# Side-chain replacements in a minibinder against a Mur ligase domain

The target is a Mur ligase N-terminal catalytic domain-containing protein from Pseudomonadota.

Target sequence: MSKKRVHILGICGTFMGGLALLGKEKGMDISGCDNNVYPPMSDHLNDMGIEIIESYDPSHLPKAEEYVIGNSIMRGNPALEHLLSSKANIISGPEWLYSNILKNRKVIAVSGTHGKNYYHGNDCLDIPRPGY

Starting binder sequence: DPDIGVVLVNDGDDSFALAVPLDEDDDDDSYRFRVLIAIEGHLFRRTIILPKLDEDEDDDDVLDRLYDAVMEILDELVEELEAQ

All structures and outcomes described here are computed predictions, and none is an experimental measurement.

## The first strand and the central sheet

In the first trial, N10R appears to leave the binder far better at binding the target in the model. Asn10, on the binder's first strand, only grazes the target's Gly112, Arg129 and Pro130. Arg10 packs against the target's Phe15, and its backbone forms hydrogen bonds with those of Val110 and Gly112. Elsewhere, binder Asp13 gains a hydrogen bond to target Asn71, and binder Leu43 settles against target Gly17. The benefit plausibly comes from longer pairing between the strands of the two proteins. This variant becomes the baseline, the best design so far and the parent of the next trial.

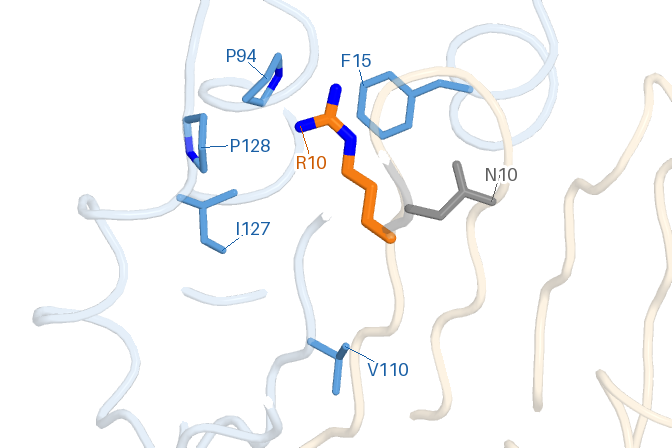
N10R near target Phe15, Val110 and Ile127, with the old binder laid onto the new pose, the old side chain gray, the new one orange and target residues blue. Dashes in these pictures mark polar contacts in a single prediction; the text counts only contacts that most of the models share.

The D14G/A38V variant is predicted to be a much weaker binder than the baseline. The binder's loop residue 14 loses its marginal contact with target Thr14, while Val38, on the third strand, packs against that threonine as alanine did. The pose shifts, and binder Asp3, Val6 and Leu8 lose contacts with target Arg105, Val107 and Leu97, respectively. A more flexible loop or a bulkier residue at 38 could each be responsible. The pair is discarded.

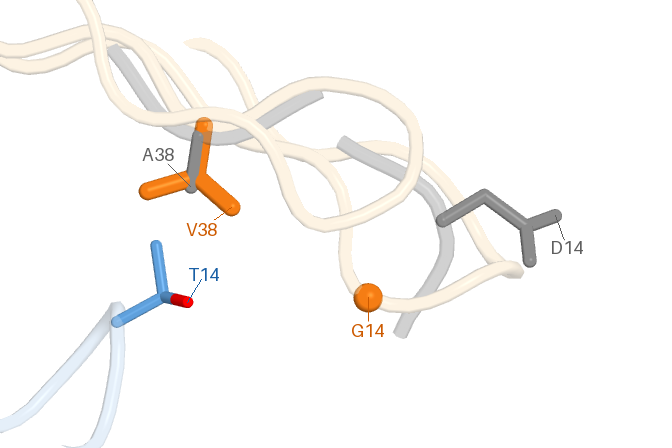
D14G/A38V beside target Thr14, with the old binder laid onto the new pose.

Variant L8E/R45W behaves in the model as a severely compromised binder and is not retained. In the baseline, binder Leu8 packs against target Leu97 and pairs through its backbone with Ile108 and Val110. Arg45, on the binder's fourth strand, lies against target Leu21 and forms a salt bridge with Glu25. The variant has no reliable docked arrangement, so new contacts cannot be assigned. Placing a carboxylate in a nonpolar site and removing a complementary charge are both plausible causes.

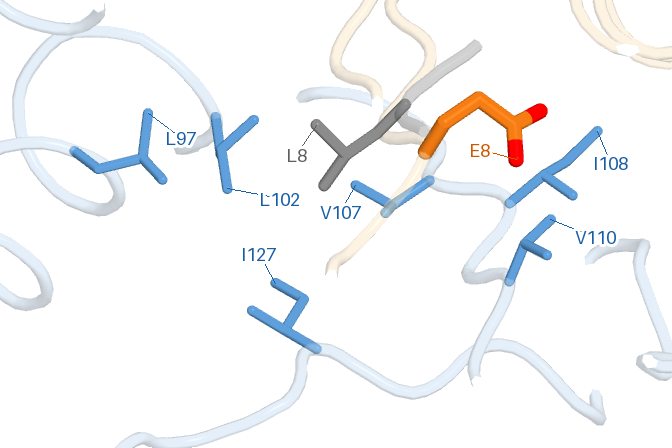
L8E among target Leu97, Leu102, Val107, Ile108, Val110 and Ile127.

## The helix and the outer strands

In the E79A variant, the predicted bond with the target is about as strong as in the baseline. Neither glutamate nor alanine at this position of the binder's helix makes a persistent contact with the target, which probably explains the tolerance. Binder Leu43 picks up packing against target Met48 without evident benefit, and the baseline is unchanged.

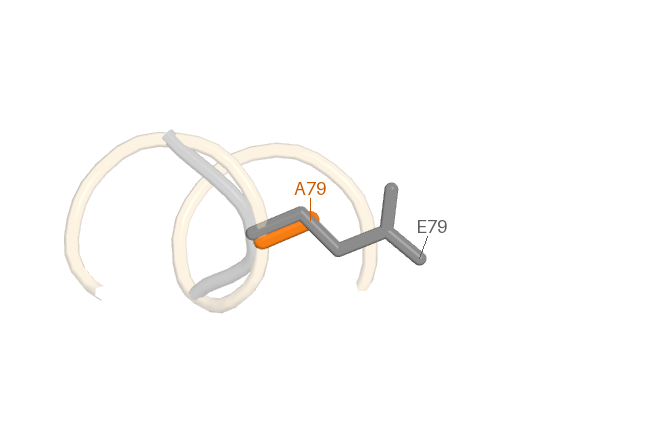
E79A, with no target residue close enough to be drawn.

The next trial evaluates L18S/L43V, and the result is computed to be a far looser binder than the baseline. Leu18, on the binder's second strand, packs against target Leu22 and Ile101, whereas the small, polar serine only brushes Leu22. On the fourth strand, Val43 keeps the contacts with target Leu21, Met41 and His44 but no longer reaches Gly17. Binder Phe16 also loses target Leu97. Both replacements remove nonpolar bulk from the interface, so either may contribute, and neither is kept.

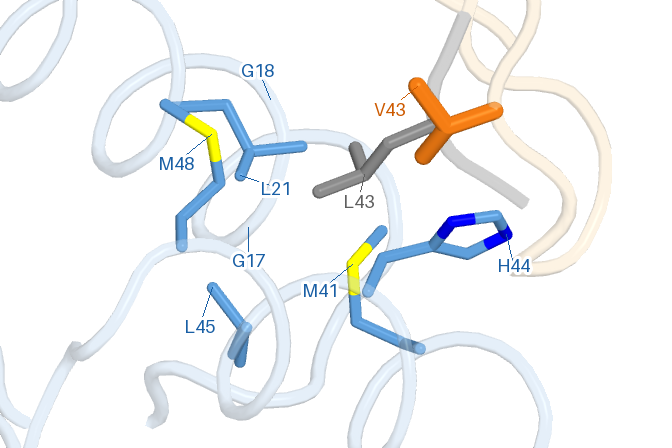
L43V among target Gly17, Leu21, Met41 and His44.

With I4D/A38N in place, the binder is predicted to underperform the baseline by a wide margin. Ile4, in the binder's N-terminal loop, makes only glancing contact with target Lys106, and Ala38 packs against target Thr14. The model cannot place the variant on the target with confidence. As both valine and asparagine at 38 accompany large losses, the site may have room only for a small side chain, although neither is tested alone. The baseline stands.

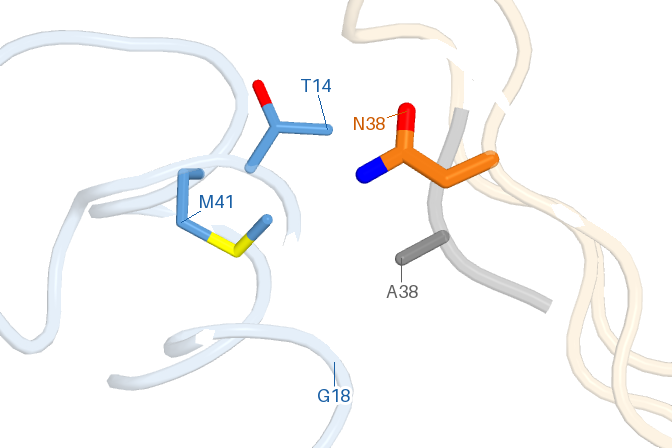
A38N near target Thr14, Gly18 and Met41.

In this model, D60E/L63F appears to leave the binder worse at binding the target than the baseline. Both positions lie on the binder's helix and face target Lys106. Asp60 forms a salt bridge with that lysine, but Glu60 makes no lasting contact despite carrying the same charge. Leu63 packs against Lys106 and Ile108, while Phe63 retains only Ile108. The helix thus loses its hold on the lysine, which suggests that side-chain length and shape matter here. The pair is set aside.

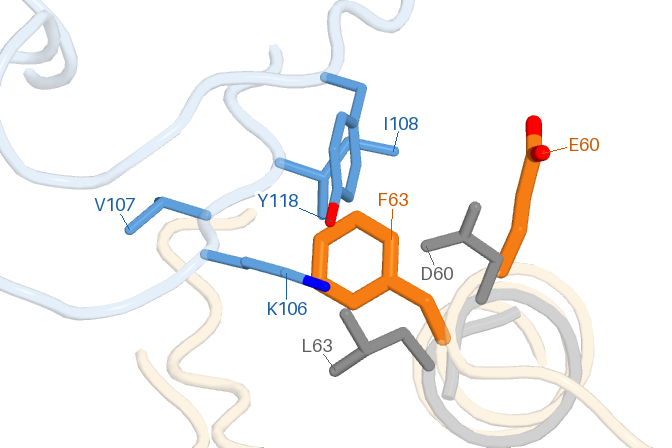
D60E/L63F near target Lys106, Val107, Ile108 and Tyr118.

## The fourth strand and the region around the first turn

The R45L variant is expected to be a weaker binder than the baseline. Arginine at this position supplies aliphatic packing against target Leu21 and a salt bridge to Glu25. The shorter, uncharged leucine scarcely reaches either, and binder His42 also loses its hydrogen bond to target His44. This single replacement suggests that hydrophobicity cannot substitute for a long, positively charged side chain. Arg45 is retained.

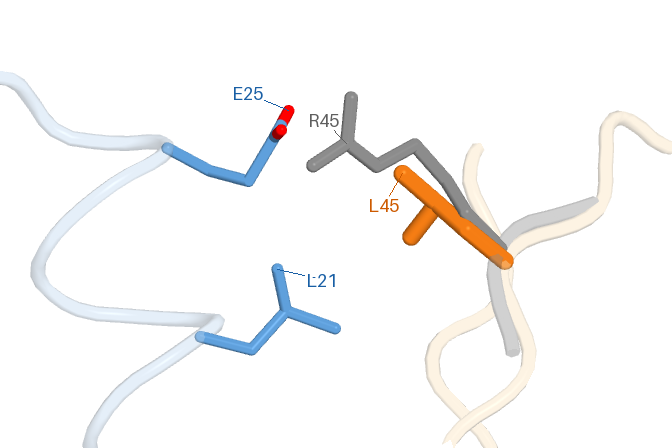
R45L beside target Leu21 and Glu25.

Variant R10D behaves in the model as a binder roughly equivalent to the baseline. Asp10 gives up the packing against target Phe15, and binder Asp13 loses its hydrogen bond to target Asn71, but the backbone bonds to Val110 and Gly112 persist. Since charge reversal is tolerated, the earlier gain from N10R probably owes more to strand pairing than to arginine's charge. The contacts do not reveal why the original asparagine fails to support that pairing. Arg10 stays in the baseline.

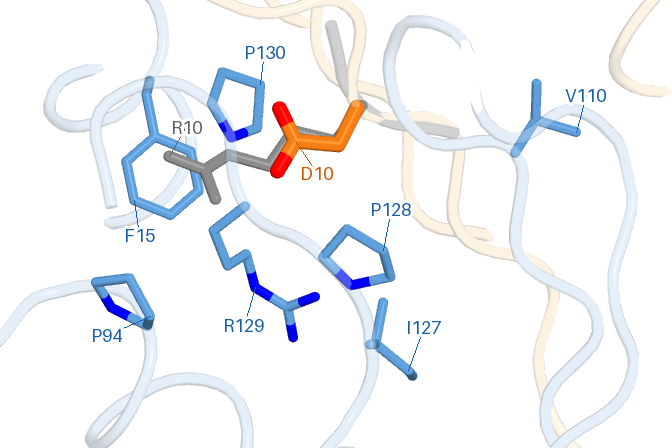
R10D near target Phe15, Val110, Arg129 and Pro130.

In the D13Y variant, the bond with the target is predicted to be much weaker than in the baseline. Asp13, in the turn after the binder's first strand, packs against and hydrogen-bonds to target Asn71, whereas tyrosine finds no stable partner. That hydrogen bond alone is an unlikely explanation, because R10D loses it at no apparent cost. The first strand also rearranges: binder Val6 loses its backbone pairing with target Lys106, Asp3 trades its salt bridge to Arg105 for backbone pairing with Lys106, and Gly5 pairs with Lys106 and Ile108. Tyrosine may therefore disturb the strand's register, and it is not adopted.

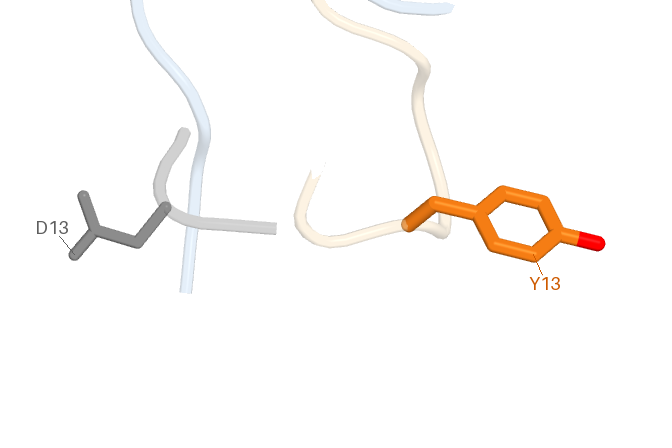
D13Y, with the old binder laid onto the new pose and no target residue close enough to be drawn.

When L43T is evaluated, the result is a far looser binder than the baseline in the model. Thr43 preserves the packing against target Leu21, Met41 and His44, and even adds a hydrogen bond to His44. Like valine before it, however, it loses Gly17. Leucine's longer nonpolar side chain seems to fill the space over this glycine, which the short, β-branched residues leave open, and the added hydrogen bond does not compensate. Leu43 remains.

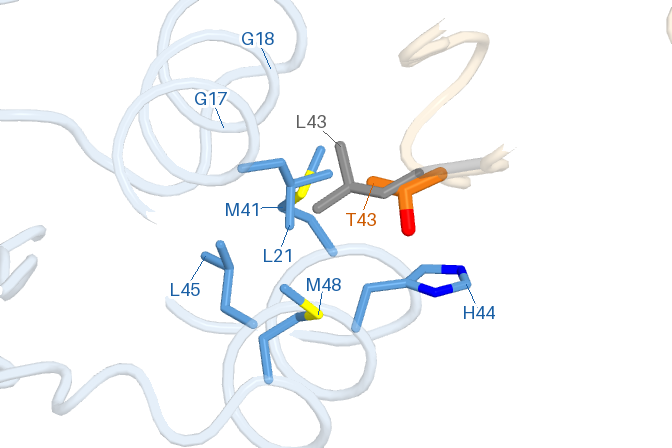
L43T among target Gly17, Leu21, Met41 and His44.

With R10G/F16Y in place, the binder is predicted to underperform the baseline. Gly10 keeps the backbone pairing with target Val110 and Gly112 but cannot pack against Phe15. On the second strand, Tyr16 still rests on target Phe15 and Gly18 and gains hydrogen bonds to the backbones of Phe15 and Leu19, yet it loses Leu97, as does binder Leu8. Binder Asp14 gains contacts with target Phe15 and Asn71. Either a hydroxyl in a largely nonpolar site or glycine's flexibility within a strand could explain the decline. Neither replacement is carried forward.

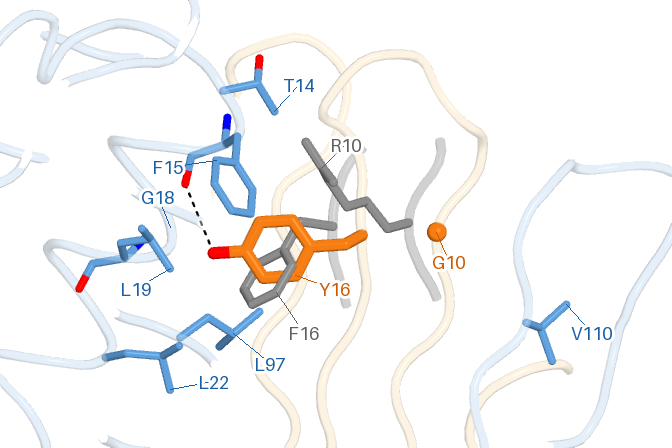
R10G/F16Y near target Phe15, Gly18, Leu19, Leu97 and Val110.

## The second strand and the margins of the interface

In this model, V20M/D26E appears to leave the binder better at binding the target than the baseline. Val20, on the binder's second strand, makes only faint contact with target Ile101 and Arg105, while the longer, flexible methionine packs against Leu22. Binder Asp11 also comes to rest against target Gly112. Loop residue 26 has no consistent target contact before or after. Added nonpolar packing by Met20 is a reasonable interpretation, but the trial does not isolate it. Both replacements enter the baseline.

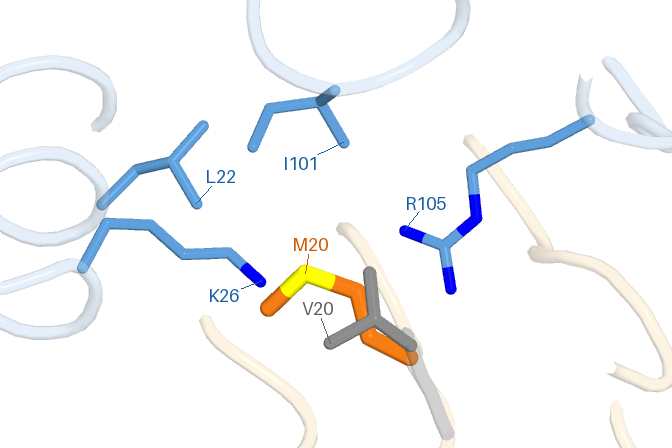
V20M near target Leu22, Lys26, Ile101 and Arg105.

The F44P/L63F variant is computed to be a much weaker binder than this new baseline. Binder Phe44 only skims target Leu21, and proline loses even that. Proline also lacks an amide hydrogen and may distort the fourth strand between Leu43 and Arg45. Phe63 again keeps target Ile108 while losing Lys106. Further away, binder Asp11, Phe16 and Met20 lose their packing on target Gly112, Leu97 and Leu22, respectively. The loss cannot be apportioned between the replacements, and both are dropped.

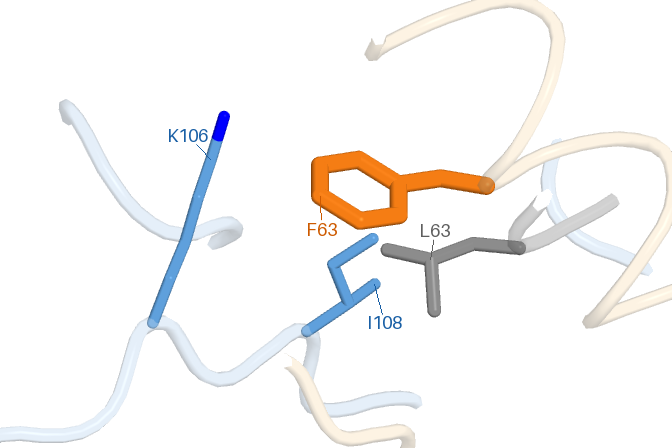
L63F beside target Lys106 and Ile108.

Variant D11L/E24Y behaves in the model as an improved binder relative to the baseline. On the binder's first strand, Leu11 contacts target Gly112 more lightly than aspartate did, and residue 24 on the second strand stays out of regular contact with the target. Binder Asp14 gains packing on target Thr14 and a backbone hydrogen bond with Phe15, but Leu8 and Phe16 lose target Leu97, and Arg10 loses Phe15. These mixed changes do not clearly account for the gain. Both replacements are carried into the baseline.

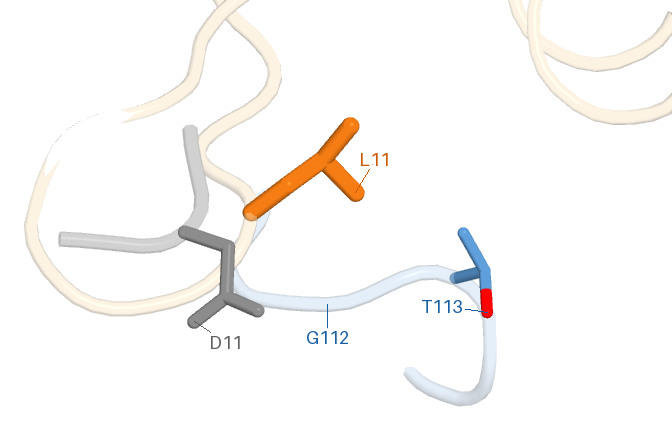
D11L beside target Gly112 and Thr113.

In the D3Q/R45K variant, the predicted bond with the target is about as strong as in the baseline. Gln3, in the binder's N-terminal loop, loses the salt bridge that aspartate makes with target Arg105, while Lys45 maintains the one with Glu25. Binder Met20 and Tyr67 gain packing against target Ile101 and Ile108, respectively. Set against R45L, this suggests that a long cationic side chain suffices at 45, and the bridge from residue 3 seems dispensable in this context. The baseline is unchanged.

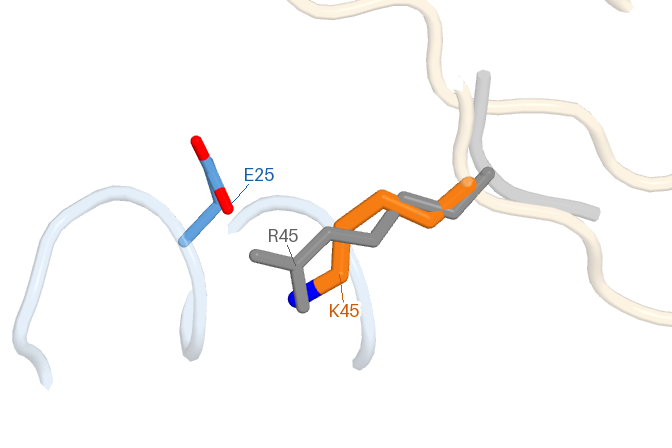
R45K beside target Glu25.

## The resulting design and the target's preferences

The best design overall carries N10R/D11L/V20M/E24Y/D26E. It is predicted to bind far better than the starting design, and its interface is modelled with confidence.

Final binder sequence: DPDIGVVLVRLGDDSFALAMPLDYDEDDDSYRFRVLIAIEGHLFRRTIILPKLDEDEDDDDVLDRLYDAVMEILDELVEELEAQ

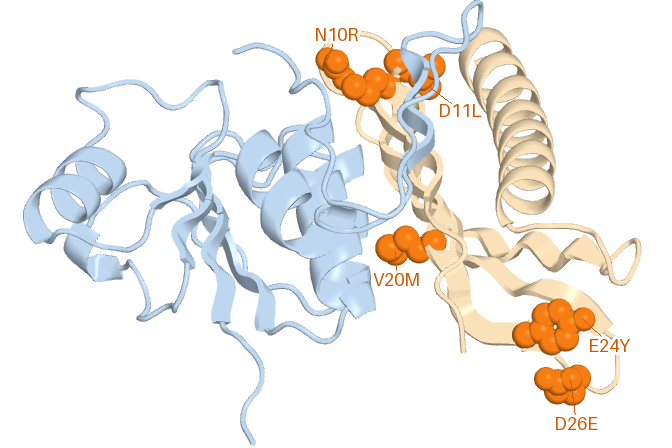
The final complex, with the target pale blue, the binder pale orange and the side chains that differ from the start shown as orange spheres.

The predictions favor a first strand whose residues 6, 8 and 10 pair through the backbone with the target's edge from Lys106 to Gly112. Arginine and aspartate both serve at binder position 10, while the following turn does better with Asp13 than with tyrosine.

They also favor nonpolar side chains against the target's helical face, with binder Phe16, Leu18 and Leu36 covering the surface around target Phe15, Gly18, Leu21 and Leu22. The clearest preference is for binder Leu43 over target Gly17, where threonine is costly. Position 45 appears to need arginine or lysine opposite target Glu25. On the binder's helix, Asp60 and Leu63 hold target Lys106, supported by Asp64 at Tyr118 and Tyr67 at Val110 and Lys116, whereas position 79 tolerates alanine.

Evidence from paired replacements is less certain, but it argues against a charge at binder position 8, added polarity at 16 or 18, anything larger than alanine at 38, proline at 44 and phenylalanine at 63. Throughout, the predictions favor preserving strand register and close nonpolar fit over adding hydrogen bonds at their expense.